Changing a nanobody's interface with a HigA antitoxin

The target is a HigA-family addiction module antidote protein from the Telluria group, or possibly one domain of it: MRTRLEEIHPGEILLAEFLQPLGLTISQLAQEIEVGQEVLATVVDRREAITADLAQRLGKRFKVSAQFWLNLQAEYDKRMLLGHLLP

The starting binder is a 121-residue nanobody, numbered sequentially along its chain: QVQLVESGGGLVQAGGSLRLSCAASGFTFSINIMWWYRQAPGKEREWVAAISGISGRIWYADSVKGRFTISRDNAKNTVYLQMNSLKPEDTAVYYCNVMPYSPDVPSGNYWGQGTQVTVSA

Predicted complex (target, then binder):
């Protein structure tokens, strides 16, 4: 059973607040920011973290700071760590 | 510029309820995600709840799910946290937070001054 559905992953924010409202697909975004589709797909699917490089590319594309994405990732990582350490 | 002002904290008995408000100004409230955090003495600040500006999504930390309800009123530039079934472990300073998208506001992580919630056994 997956107990982390309530934790906010940066990929969920990217999908819900940016891609869907703009009508922008993963394929289109990958092309625009020059990254592999798998890089974005795995982040959107909450399987991989946002790297510093990806955060910069996303920040530039959506006119938010790279630190916005890095803060979201750091908070998610902290919550996931606490979930593994607490009963 | 960016200002977040929390209110509604206080002393309440376990099992009781409180409603927190956060009045926001200096940025485009309706498009931004609004966050609630809390910090108990001697502990790190922890995330509590978030509410989307655009998609209408709402998120809760496991520790408050089912007991707390976040909501927003875009007409009043205000985010709320309704806290029910309060426990002594909910005792903390509660903070409202935003990381604005808009390029017209400096990049940053903005916090209110906090409002104290104290839950007596």
């Amino acid at each position: 059973m997956r107990t982390r559905l309530e934790e906010i992953h940066p990929g969920e924010i990217l999908l819900a607040e940016f891609l869907q409202p703009l009508g922008l697909t993963i394929s289109q975004l990958a092309q625009e920011i020059e990254v592999g589709q798998e890089v974005l797909a795995t982040v959107v699917d909450r399987r991989e973290a946002i790297t510093a490089d990806l955060a910069q590319r996303l920040g530039k594309r959506f006119k938010v700071s790279a630190q916005f994405w890095l803060n979201l990732q750091a908070e998610y990582d902290k919550r996931m760590l606490l979930g593994h350490l607490l009963p | 510029q960016v200002q977040l002002v929390e209110s509604g904290g206080g002393l309440v008995q376990a099992g009781g309820s409180l409603r927190l408000s956060c009045a926001a100004s200096g940025f485009t409230f309706s498009i931004n995600i609004m966050w609630w955090y809390r910090q108990a003495p001697g502990k790190e600040r922890e995330w509590v709840a978030a509410i989307s500006g655009i998609s209408g999504r709402i998120w809760y930390a496991d520790s408050v799910k089912g007991r707390f309800t976040i909501s927003r009123d875009n007409a009043k530039n205000t985010v709320y946290l309704q806290m029910n079934s309060l426990k002594p472990e909910d005792t903390a300073v509660y903070y409202c937070n935003v990381m604005p998208y808009s390029p017209d506001v400096p990049s940053g992580n903005y916090w209110g001054q906090g409002t104290q919630v104290t839950v007596s056994a």

The site is mostly helical. The binder's CDR2 lies against target Glu12 and Glu17, its Trp35, Trp47 and Trp59 gather around target Ile8, and its CDR3 covers a hydrophobic patch formed by target Phe18, Val64 and Phe68. Every structure and outcome here is a prediction model's view of the interface, not a laboratory measurement. Each variant is built on the working design, the best one so far.

1. Our model estimates that Ser52Arg + Ile54Val + Tyr101His greatly diminishes binding. In the starting binder, Ser52 hydrogen-bonds to target Glu17, Ile54 rests on target Pro21, and Tyr101 covers the hydrophobic patch. The variant cannot be placed reliably. Arginine may crowd CDR2 and histidine may be too polar, but the effects cannot be separated.

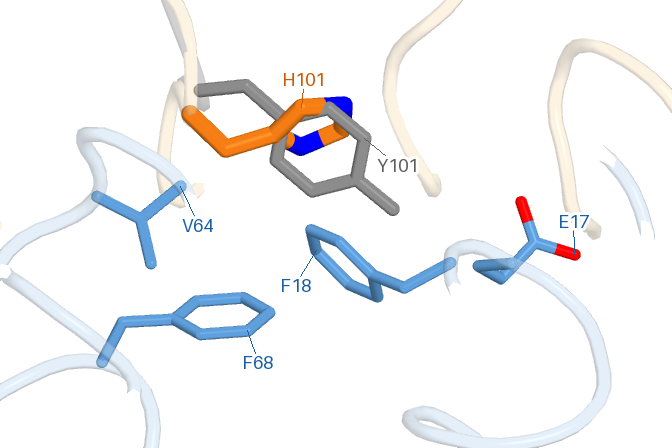
Tyr101His is shown with the old side chain in gray, the new one in orange, and target Glu17, Phe18, Val64 and Phe68 in blue. These views use one predicted model apiece and draw its polar contacts as dashes; a bond that most other predictions lack is treated as absent in the text.

2. Against the working design, Gly108Tyr ranks lower for predicted binding. Gly108, in CDR3, has no consistent contact to lose, yet the variant's placement becomes uncertain. The contacts do not explain this result.

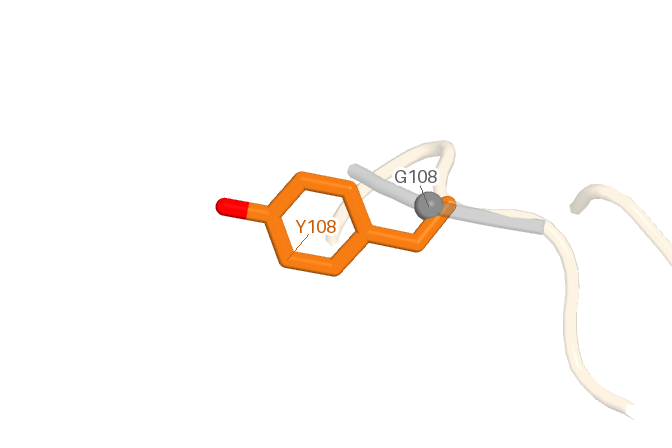
Gly108Tyr is shown with no target residue near enough to draw.

3. With Ser55Arg + Asn109Thr, the target is expected to find the binder a looser partner. Ser55 in CDR2 touches target Ala16 and holds target Glu17 through both backbone and side chain, while Asn109 in CDR3 only grazes target Asn71. No dependable pose emerges. Despite its complementary charge, arginine may be unable to replace serine's short hydrogen bond.

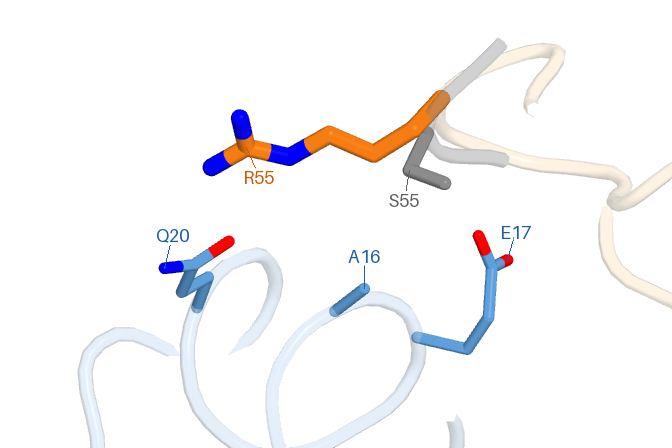
Ser55Arg is shown beside target Ala16, Glu17 and Gln20.

4. Our model estimates that Gly53Ser + Ser55Pro + Arg57Leu sharply weakens binding. All three lie in CDR2, and the variant has no well-defined placement. Proline lacks the hydroxyl and backbone NH that serine can offer target Glu17, and leucine cannot keep Arg57's salt bridge to target Glu12. Either loss could contribute.

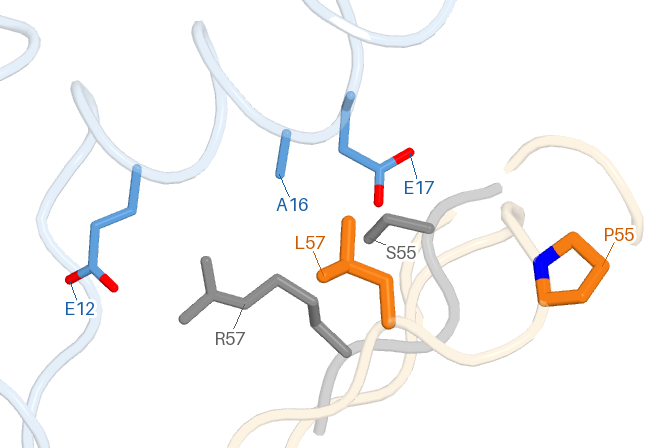
Ser55Pro + Arg57Leu is shown with target Glu12, Ala16 and Glu17.

5. Compared with the working design, Ser52Asn + Trp59Tyr ranks far lower for predicted binding. Trp59 in CDR2 spans target Ile8, Glu12 and Ile13 and hydrogen-bonds to that glutamate. Tyrosine may be too small to do both jobs, and asparagine may fit poorly beside target Glu17, though there is no trustworthy pose to check.

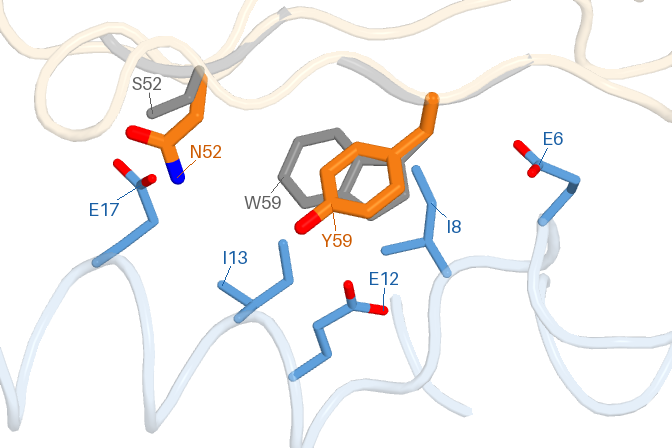
Ser52Asn + Trp59Tyr is shown with target Ile8, Glu12, Ile13 and Glu17.

6. With Ser52Gly + Ser102Asp + Pro103Leu, the binder is predicted to be a tighter partner, and this becomes the working design. Where Pro103 made no lasting contact, leucine lies against target Lys63, Val64 and Ser65, while Asp102 has no steady partner. The pose shifts, and binder Gly53's backbone bonds to target Glu17 as Ser52's bond disappears. Framework Glu44 reaches target Leu82, although binder Met99 leaves target Phe68. Leucine's added hydrophobic contact is a plausible cause, but it is not isolated.

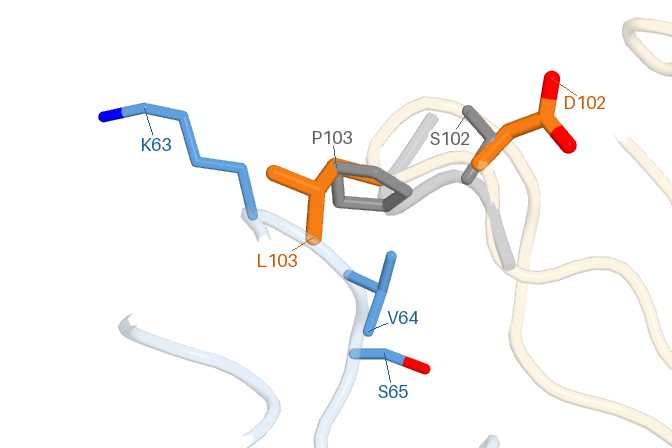
Ser102Asp + Pro103Leu is shown with target Lys63, Val64 and Ser65.

7. Our model estimates that Met99Asp + Gly108Tyr + Asn109Asp diminishes binding. Met99's packing against target Asn71, Leu72 and Glu75 gives way to a hydrogen bond with that asparagine. Asn109's bond to target Glu75 becomes a close approach of like charges, and position 108 still only brushes the target. Acidic side chains probably suit this surface poorly.

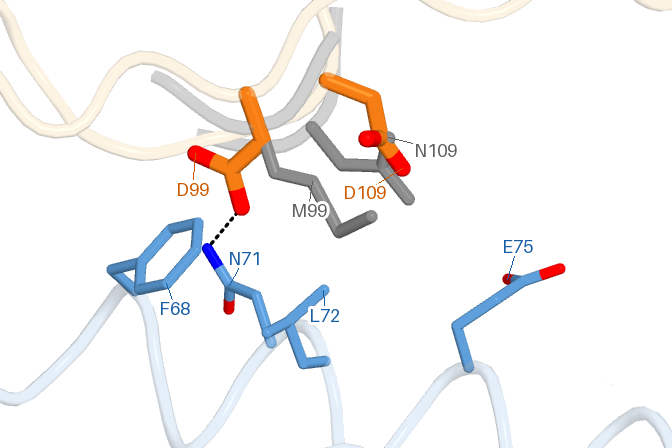
Met99Asp + Asn109Asp is shown with target Phe68, Asn71, Leu72 and Glu75.

8. Against the working design, Tyr101Met ranks higher for predicted binding and is carried forward. Methionine covers target Phe18, Val64 and Phe68 as tyrosine did, but its flexible, nonpolar chain may fit them more closely. Binder Gly108 gains a backbone hydrogen bond to target Asn71, while framework Trp47 and Asp62 release target Glu6.

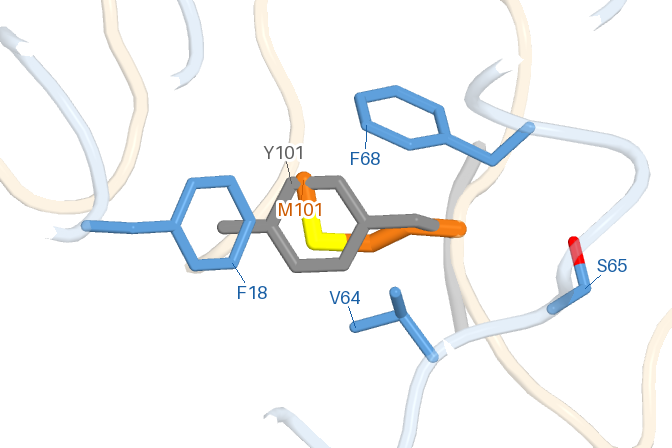
Tyr101Met is shown with target Phe18, Val64, Ser65 and Phe68.

9. With Pro100Tyr, the target is expected to find the binder a much looser partner. Pro100 only skims target Ser65 and Phe68, and tyrosine finds no stable contact. The pose moves, with binder Leu103 leaving target Val64 and binder Met99 trading target Glu75 for Phe68. Proline probably matters by shaping CDR3 for its neighbours.

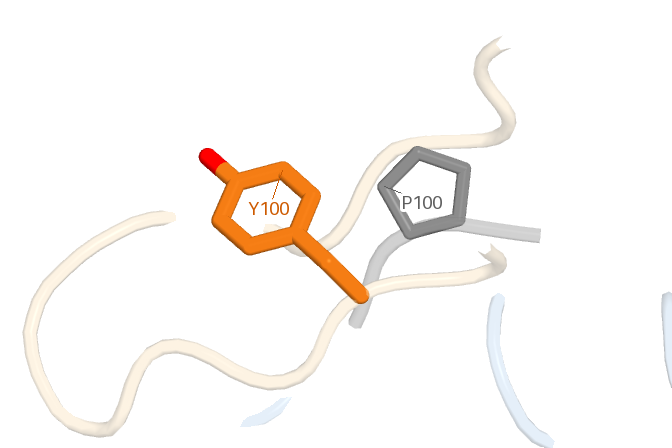
Pro100Tyr is shown with no target residue within drawing range.

10. Our model estimates that Ser55Asn + Met101Gly + Ser107Leu greatly reduces binding. Glycine removes the side chain covering the hydrophobic patch, a likely cost. However, the other changes also replace the serines facing target Glu17 and Gln67, and the variant's pose is too uncertain to help divide the blame.

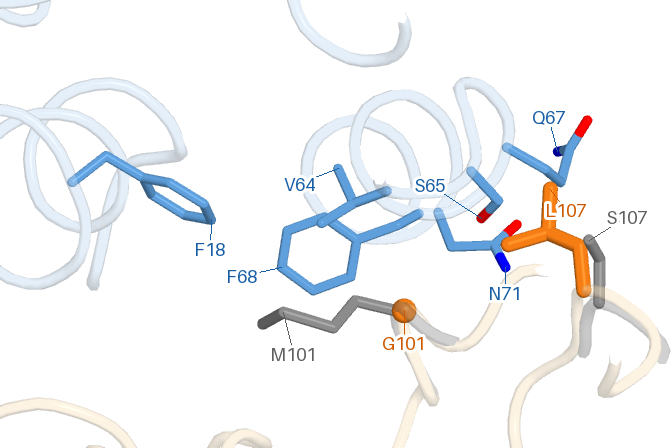
Met101Gly + Ser107Leu is shown with target Phe18, Val64, Gln67 and Phe68.

11. Compared with the working design, Ile33Ser + Arg57Asn + Asn109His ranks far lower for predicted binding. In CDR1, serine loses Ile33's packing against target Ile13 and Glu17. Asn57 touches target Ala16 in place of arginine's salt bridge, and His109 meets target Glu75 without the former hydrogen bond. The pose shifts, and these losses may add up.

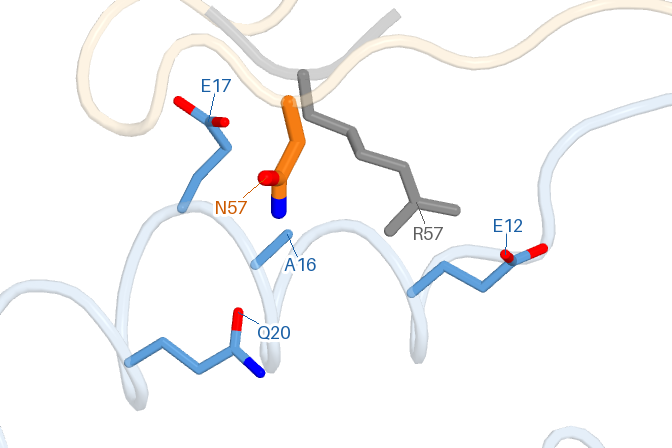
Arg57Asn is shown with target Glu12, Ala16, Glu17 and Gln20.

12. With Trp35Tyr, the binder is predicted to be a looser partner. This CDR1 tryptophan sits against target Ile8, whereas tyrosine scarcely reaches target Ile8 and Leu72. Binder Gly108's bond to target Asn71 also goes. The larger ring seems necessary to fill this space.

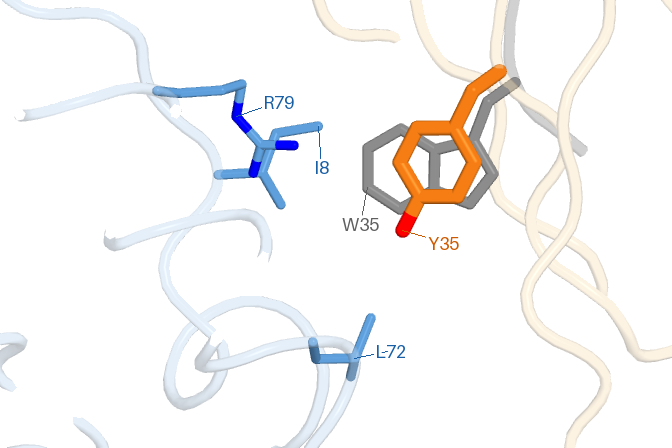
Trp35Tyr is shown with target Ile8, Leu72 and Arg79.

13. Our model estimates that Gly53Phe + Trp59Ile + Gly108Asn strongly diminishes binding. Phe53 keeps the backbone bond to target Glu17 and adds packing, but Ile59 gives up target Glu12 and Ile13, and Asn108 loses the backbone bond to target Asn71. As in variant 5, removing the tryptophan is a suspect, though other changes accompany it.

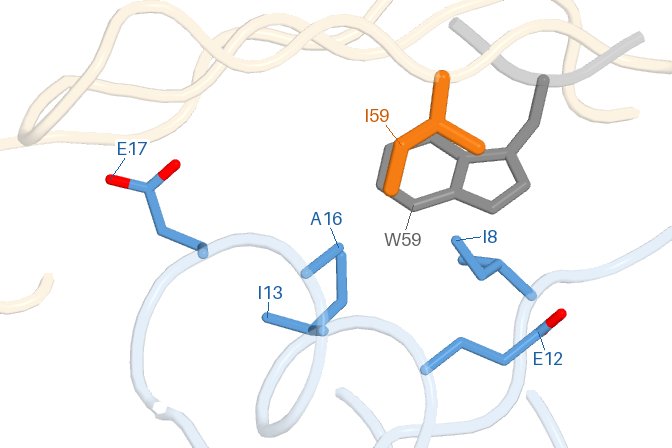
Trp59Ile is shown with target Ile8, Glu12, Ile13 and Ala16.

14. Against the working design, Ile54Arg + Leu103Pro ranks lower for predicted binding. Arg54 preserves isoleucine's contacts and adds a hydrogen bond to the backbone of target Glu17. Restoring Pro103, however, leaves only a glancing contact with target Lys63, and other CDR3 contacts with target Gln67, Asn71 and Glu75 lapse. This supports a role for leucine without proving it.

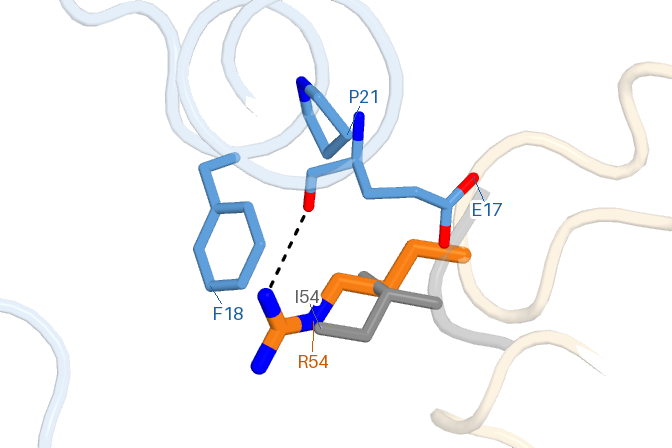
Ile54Arg is shown with target Glu17, Phe18 and Pro21.

15. With Ser107Asn, the binder is expected to hold the target about as tightly as before, and the working design stays. Both side chains rest against target Gln67, so the larger amide apparently adds little.

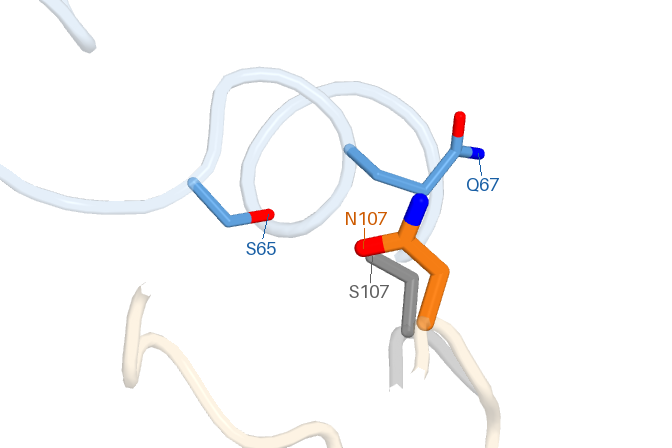
Ser107Asn is shown with target Ser65 and Gln67.

16. Our model estimates that Ser107Ala + Gly108Tyr boosts binding, and both changes are kept. Alanine retains the contact with target Gln67, and the backbone bond to target Asn71 passes from binder position 108 to 107. Tyr108 hardly touches the target, and alone it lowered predicted binding in the starting design, so its effect may depend on the surrounding loop. The contacts do not clearly explain the gain.

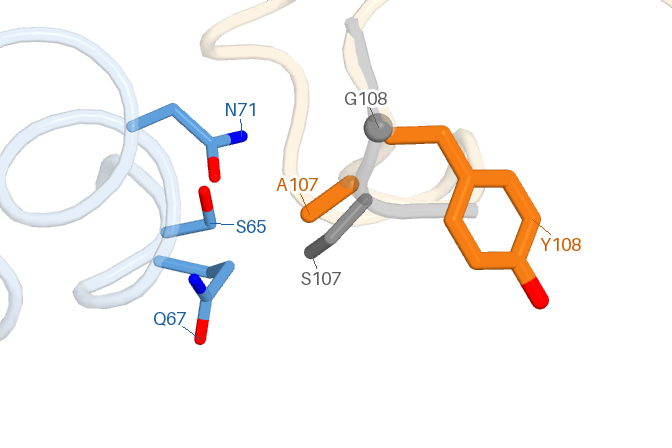
Ser107Ala + Gly108Tyr is shown with target Ser65, Gln67 and Asn71.

The best design is variant 16, which carries Ser52Gly + Tyr101Met + Ser102Asp + Pro103Leu + Ser107Ala + Gly108Tyr. It ranks far above the start for predicted binding, and its interface is modelled with confidence.

Its sequence is: QVQLVESGGGLVQAGGSLRLSCAASGFTFSINIMWWYRQAPGKEREWVAAIGGISGRIWYADSVKGRFTISRDNAKNTVYLQMNSLKPEDTAVYYCNVMPMDLDVPAYNYWGQGTQVTVSA

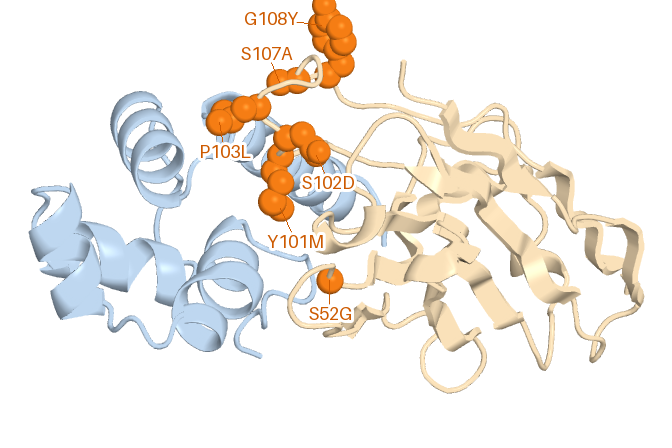
The final complex is shown with the target in pale blue, the binder in pale orange, and side chains that differ from the start as orange spheres.

Against this target, the predictions favor a CDR2 that holds target Glu17 through the backbone of binder positions 53 to 55 and the Ser55 hydroxyl, with a small residue at 52. They favor keeping binder Ile33 on target Ile13, and large tryptophan rings around target Ile8, with the clearest evidence for Trp35.

In CDR3, they favor nonpolar side chains: Met101 on the hydrophobic patch, Leu103 beside target Val64, and Met99 against target Leu72, with Pro100 probably setting their arrangement. Hydrogen bonds from Ala107's backbone to target Asn71 and from Asn109 to target Glu75 complete this edge. They disfavor acids near target Glu75, smaller replacements for Trp35 or Trp59, and the removal of Pro100's ring or Met101's side chain, although several of these lessons rest on changes made together.